Side-chain fit in a nanobody modelled against a Minwuia thioesterase

The site on this thioesterase from Minwuia posed a problem of mixed chemistry. It was largely helical, so much of its backbone was already hydrogen bonded, and it set hydrophobic side chains among acidic, basic and very small ones. A binder had to cover the nonpolar patches without burying polar groups unpartnered. All structures and binding effects described here were predicted by computation, and none was measured.

Target sequence: MVRAEQCDHFGHMNVQFYDAALSDAFLHMLSLIGLGPAVVKQRRLGLAAVSMELKFRRELRPGDLYMVETGFLEVTERQVHTAHRMTRLTDGVLALNAHSLGFPFDLEARKRTIMPDDILAAARTFVAPKEAFGL

Starting nanobody sequence: QVQLVESGGGLVQAGGSLRLSCAASGFTYRIIPMHWYRQAPGKEREWVAAIGERGDNAHYADSVKGRFTISRDNAKNTVYLQMNSLKPEDTAVYYCNVIALDRYGDPDQYWGQGTQVTVSA

Backbone model:
């Protein structure tokens, strides 16, 4: 797994801030597709991330307001390709875009599993082309 | 405060059609996927269909593809399930479901009360 804090010049300057923001947006998306914290616990099902790539476009400074847009580039029963777009709100400039790969994970058996049809269908309603995320 | 009310169920002959409605109120978010599920007597609840926020992203269980059509009217906050070519196997209570954030930002799952669909041979 590639951790954002292990990136050279990008990670040492701002990685923990960006990680927190993207993680929050991703958890919100999980809740909307039926994998919120209560449902993860009840269904023993989660999404495990295996990699993430970040592209830093413009610097954000303490106190800047931003928005994160999250969606999917592709969702299959075995894999989830997530994308993020971070925009500085004062002028609408693209600060960062990112994408990541993950897979459905059976928390009881502790191994990869197949995405249930209802979760897969919900996730597919959030699929958009890569251009929507500036990728 | 989200409320989901299903209607349109009933008794129909095999090969017939029904249109279910699910009226939703209390949403504070502009964009929510909506689902239909069904539960036959003695069986686990099964997912039937989902539709995205703008009504252009519909998905179906294999058992209903080509026969059922999900749609939504966002002006009325209502989701529909058009069920054609009904079979006795489609007999079930049909439920409307969403997962949405409450006024505190916590995710919550909302279910309607269900509407009975009975398909006679």
């Amino acid at each position: 797994m590639v951790r954002a804090e292990q990136c050279d010049h990008f990670g040492h300057m701002n990685v923990q801030f960006y990680d927190a923001a993207l993680s929050d947006a991703f958890l919100h998306m999980l809740s909307l597709i039926g994998l919120g914290p209560a449902v993860v616990k009840q269904r023993r099902l989660g999404l495990a991330a295996v990699s993430m790539e970040l592209k830093f476009r413009r610097e954000l400074r303490p106190g800047d307001l931003y928005m994160v847009e999250t969606g999917f580039l592709e969702v299959t029963e075995r894999q989830v390709h997530t994308a993020h777009r971070m925009t500085r709100l004062t002028d609408g400039v693209l600060a960062l875009n990112a994408h990541s790969l993950g897979f459905p994970f059976d928390l009881e058996a502790r191994k990869r599993t197949i995405m249930p049809d209802d979760i897969l269908a919900a996730a597919r309603t959030f699929v958009a082309p890569k251009e929507a995320f500036g990728l | 405060q989200v409320q989901l009310v299903e209607s349109g169920g009933g008794l129909v002959q095999a090969g017939g059609s029904l249109r279910l409605s699910c009226a939703a109120s209390g949403f504070t978010y502009r964009i929510i996927p909506m689902h239909w599920y069904r539960q036959a007597p003695g069986k686990e609840r099964e997912w039937v269909a989902a539709i995205g926020e703008r009504g252009d992203n519909a998905h179906y269980a294999d058992s209903v593809k080509g026969r059922f059509t999900i749609s939504r009217d966002n002006a009325k906050n209502t989701v529909y399930l058009q069920m054609n070519s009904l079979k006795p196997e489609d007999t079930a209570v049909y439920y409307c479901n969403v997962i949405a954030l409450d006024r505190y930002g916590d995710p919550d799952q909302y279910w309607g009360q269900g509407t009975q669909v009975t398909v006679s041979a």

Residues were numbered sequentially along each chain, without an antibody numbering scheme. In the starting model, the nanobody's framework Tyr37 hydrogen bonded to target Asp118, and framework Trp47 lay against target Asp117, Asp118 and Ala121. Every substitution was made in the nanobody, and each variant was built from and compared with the incumbent, the best design up to that point.

The variant carrying I51L in CDR2 and L101A in CDR3 was expected to be a weaker binder than the starting design. Ile51 had only grazed target Thr125, and Leu101 target His28. The variant could not be placed reliably on the target, and these marginal contacts did not reveal whether the altered branching or the shortened side chain was responsible.

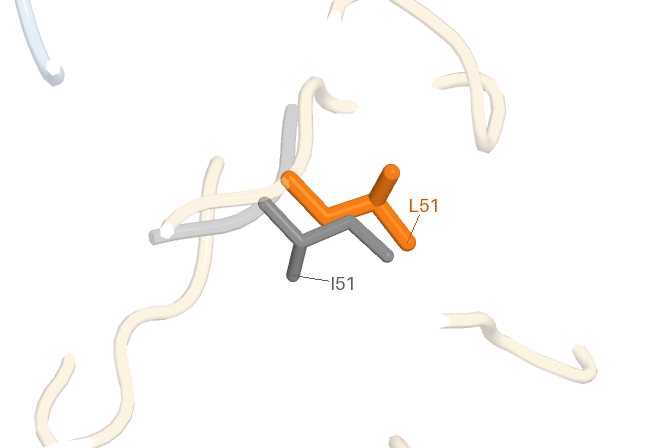
The I51L substitution, with no target residue near enough to draw; in the close-ups the old side chain is gray, the new one orange and target residues blue. Here and below, any dashes link polar atoms that lie close in one sampled model; some don't hold up in repeat predictions, and the text doesn't count them.

N57S, in CDR2, gave what was expected to be a stronger binder. Asn57 had rested on target Thr125 and hydrogen bonded to its backbone, whereas serine kept the packing without that bond. A smaller polar side chain may have fitted against the helix more easily, outweighing the lost bond. This variant became the incumbent.

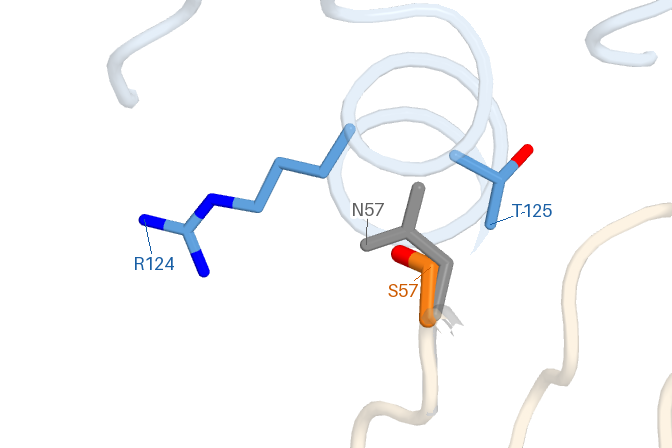
N57S beside target Arg124 and Thr125.

With H59N in CDR2 and P107G in CDR3, a much weaker binder was expected. His59 had lain against target Ala121 and Arg124, and Pro107 against target His28 and Ser31. No dependable pose emerged. Both substitutions removed a ring from the interface, and glycine probably loosened the loop as well, but their effects could not be separated.

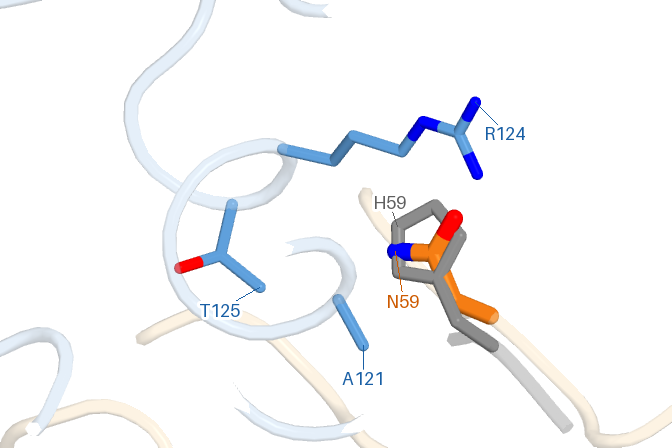
H59N beside target Ala121, Arg124 and Thr125.

The S57T variant was also expected to bind far more weakly than the incumbent. Threonine made only glancing contact with target Thr125, where serine had packed, and nanobody Ile99 lost its contact with target Leu32. The added methyl group perhaps crowded a close approach and disturbed the fit further away.

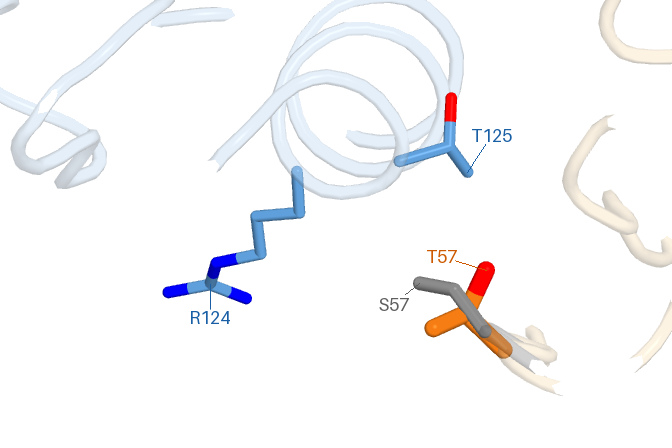
S57T beside target Arg124 and Thr125.

Pairing P33L in CDR1 with H59D produced a design expected to be a much weaker binder. Pro33 had packed against target Phe126 and His59 against target Ala121 and Arg124, but the variant had no trustworthy pose. Aspartate might in principle have paired with the arginine, yet it sacrificed the ring's flat surface, while leucine may have been too long for its place. Either could have caused the decline.

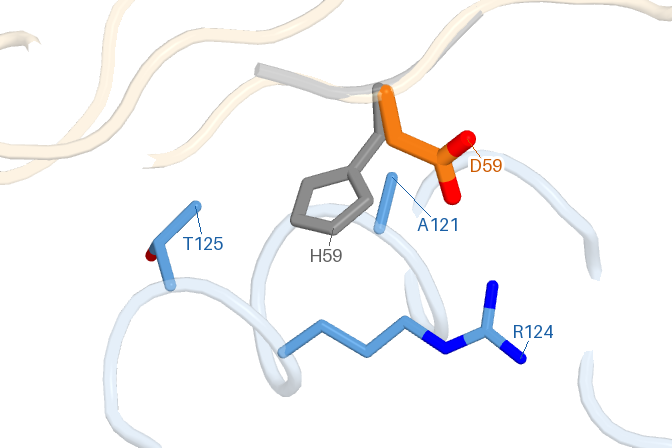
H59D near target Ala121, Arg124 and Thr125, with the variant laid onto the earlier design's pose.

I32R, in CDR1, left the expected binding essentially unchanged. Isoleucine had just brushed target Leu32, and arginine packed against it, plausibly through the hydrocarbon stretch of its side chain. The fuller contact brought no evident benefit, and the substitution was not retained.

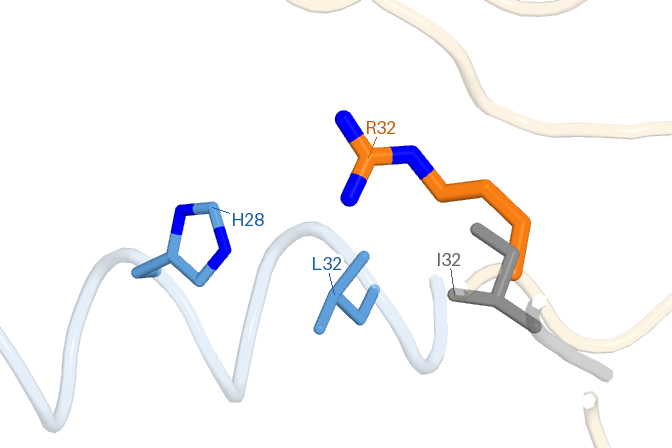
I32R beside target His28 and Leu32.

A far weaker binder was expected from H35K in CDR1 together with S57Y. In the incumbent, His35 lightly touched target Asp118 and Ala122, and Ser57 sat on target Thr125. The variant's position on the target was uncertain. An oversized tyrosine would agree with the earlier results at position 57, although the lysine could also have been at fault, despite the nearby acid.

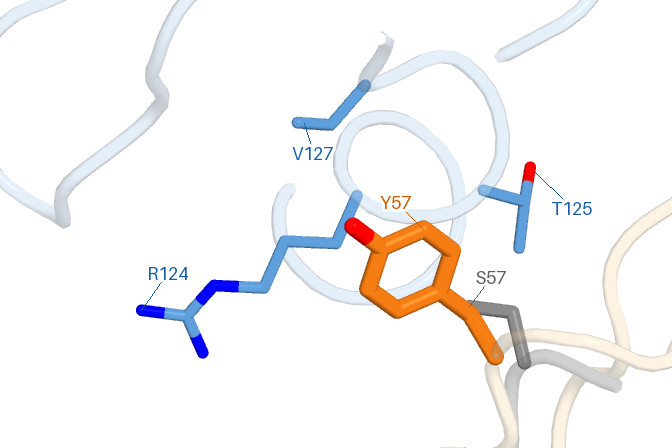
S57Y beside target Arg124, Thr125 and Val127.

The CDR3 variant I99P was expected to bind about as well as the incumbent. Proline preserved isoleucine's nonpolar contact with target Leu32, but the pose shifted, so that nanobody Arg103 met target Leu27 and Pro107 left target Ser31. Gain and loss may have balanced, and the incumbent stood.

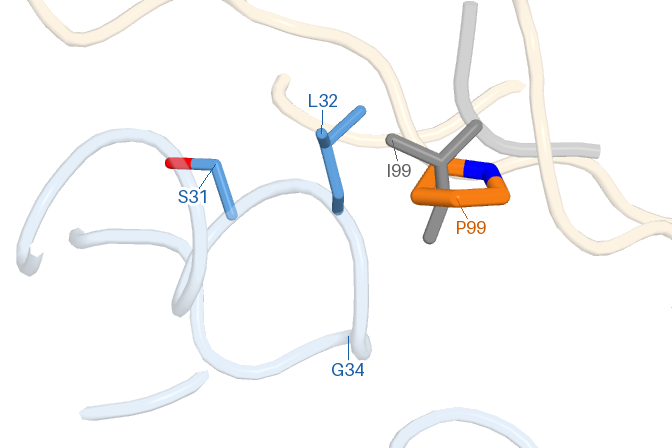
I99P beside target Ser31, Leu32 and Gly34.

Combining R30S in CDR1 with Y104F in CDR3 made no appreciable difference to predicted binding. Neither position held a consistent target contact before or after, which probably explained why a charge and a hydroxyl group could be spared. Neither substitution was kept.

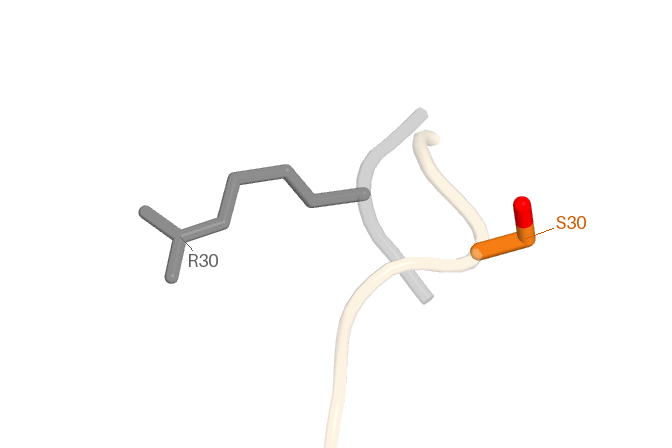
R30S, with the old binder laid onto the new pose and no target residue near enough to draw.

I99L was expected to yield a weaker binder. Isoleucine had packed on target Leu32, whereas leucine lay against target Gly34. Moving the branch point thus appeared to exchange a contact between hydrophobic side chains for one with a residue offering only backbone.

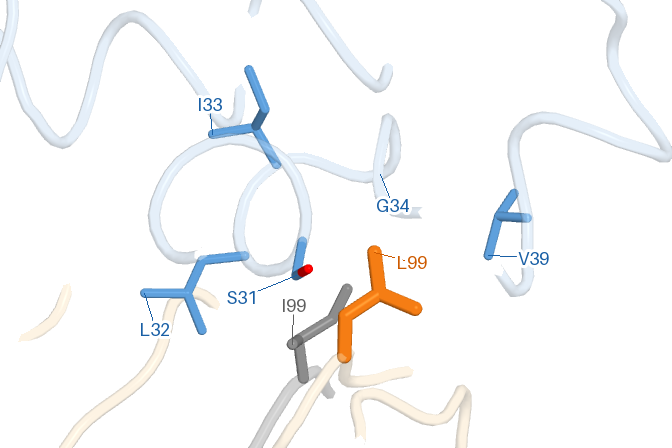
I99L beside target Ser31, Leu32, Ile33, Gly34 and Val39.

The variant with H35N and the CDR2 substitution G52D was expected to be a much weaker binder. His35 had skimmed target Asp118 and Ala122, and Gly52 target Thr125. No reliable pose was found. A carboxylate may have lacked room where there had been no side chain, though the loss of histidine could have contributed.

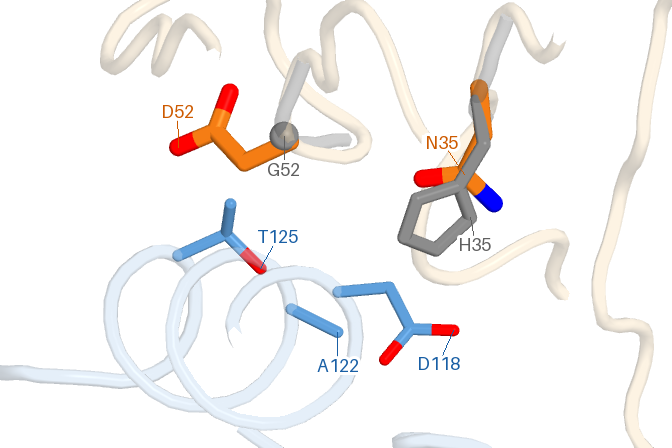
H35N and G52D near target Asp118, Ala122 and Thr125, with the variant laid onto the earlier design's pose.

For G52S with L101S, the expectation was again a far weaker binder. Gly52 had lain at the margin of target Thr125, and Leu101 at that of target His28 and Leu32, and the variant could not be positioned with confidence. Both replacements of Gly52 and both truncations of Leu101 had now accompanied a decline, suggesting that the original residues mattered, although neither position was tested alone.

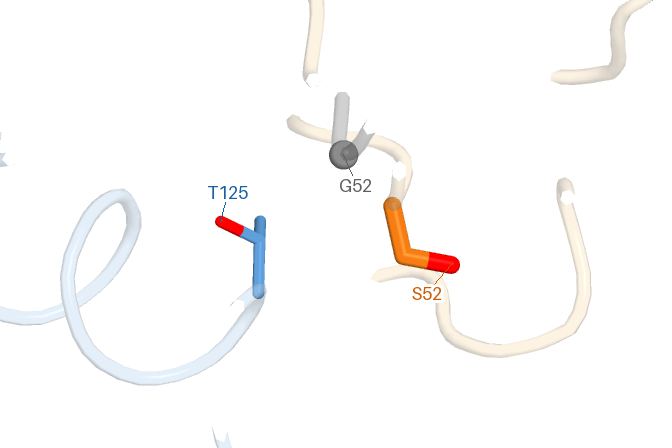
G52S beside target Thr125.

A50G, in CDR2, was expected to make the nanobody a much weaker binder. Ala50 had made only slight contact with target Ala121, yet removing its methyl group left no credible pose. That contact hardly explained so large an effect, and glycine may instead have destabilized the strand leading into the loop.

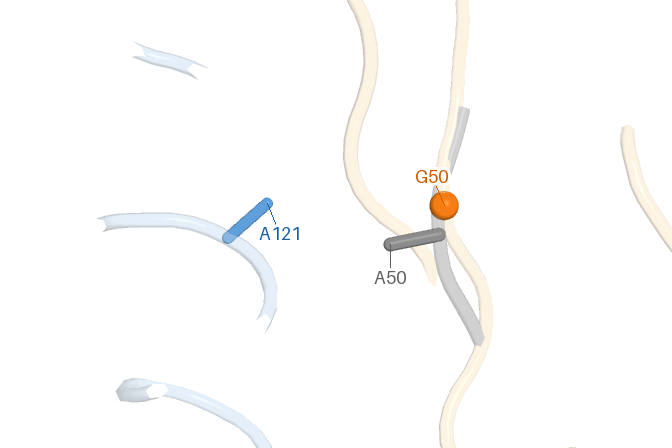
A50G beside target Ala121.

Together, I32R and I99N gave a variant expected to be a stronger binder. Arg32 again packed on target Leu32, while position 99 moved from that leucine to target Gly34. Nanobody Pro107 left target Ser31, but Asp108 gained contacts with target Gly36 and Ala38 and a hydrogen bond to the Ala38 backbone. Because I32R alone had been neutral, the gain probably required Asn99, by itself or with the arginine. Leucine had also reached Gly34 without benefit, so the new Asp108 interactions offered the likelier explanation. Both substitutions entered the incumbent.

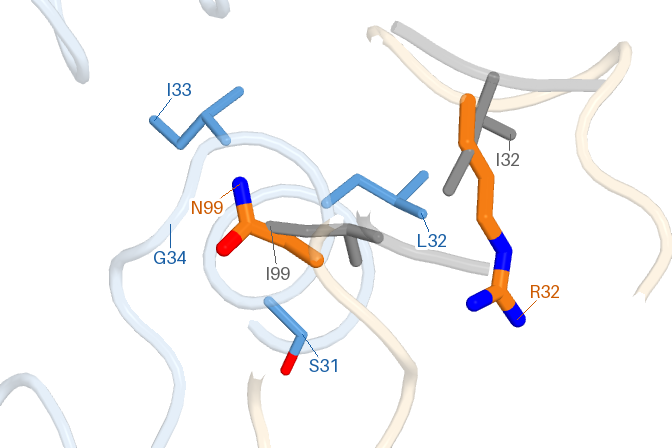
I99N and I32R beside target Ser31, Leu32, Ile33 and Gly34.

Adding P33V and the CDR3 substitution A100Q was expected to produce a stronger binder still. Valine packed on target Ala122 and Phe126, as proline had in the incumbent, and glutamine extended alanine's faint contact with target Ser31 to Leu32. Such similar contacts neither explained the gain nor assigned it to one substitution. Both were carried forward.

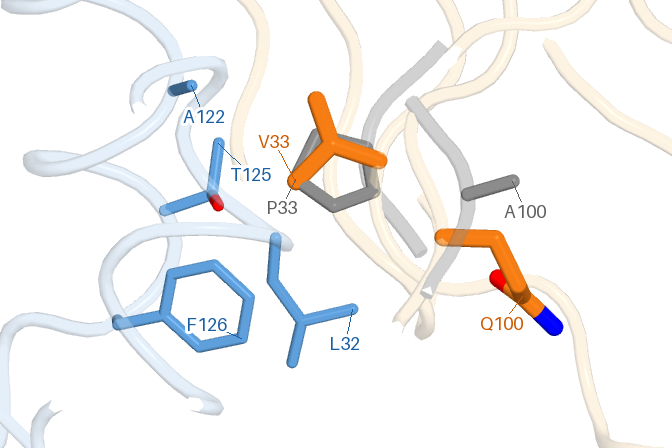
P33V and A100Q beside target Leu32, Ala122, Thr125 and Phe126.

The best design overall therefore carried I32R, P33V, N57S, I99N and A100Q. It had a confidently modelled interface and was expected to be a far stronger binder than the starting nanobody.

Final nanobody sequence: QVQLVESGGGLVQAGGSLRLSCAASGFTYRIRVMHWYRQAPGKEREWVAAIGERGDSAHYADSVKGRFTISRDNAKNTVYLQMNSLKPEDTAVYYCNVNQLDRYGDPDQYWGQGTQVTVSA

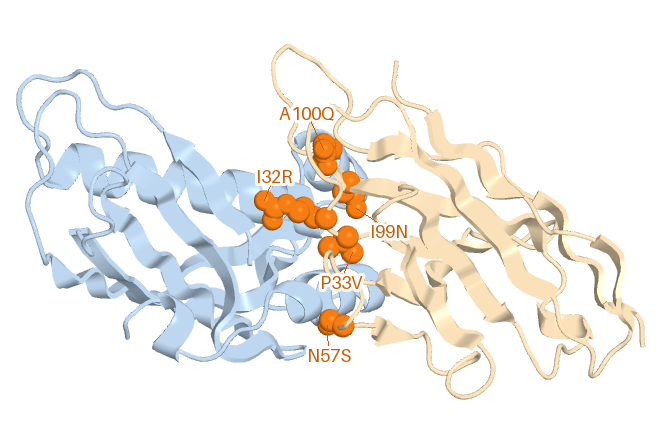
The final complex, with the target pale blue, the binder pale orange and side chains that differ from the start shown as orange spheres.

The predictions favored a binder that engaged two parts of this target. Along the target's Asp117 to Phe126 stretch, they favored a compact nonpolar residue such as valine at nanobody position 33, a small serine at 57 and the retention of His59, alongside framework Tyr37 and Trp47, which were never varied. Across the target's His28 to Val39 stretch, the preferred arrangement put nanobody Leu101 on His28, Arg32 on Leu32, Asn99 on Gly34, Asp108 at the Ala38 backbone and Gln109 on Val39, with Gln100 at the periphery. The clearest substitutions to avoid were threonine at 57, glycine at 50 and, less severely, leucine at 99. Paired substitutions also argued, with less certainty, against tyrosine at 57, adding a side chain at Gly52, shortening Leu101 or replacing His35 or His59.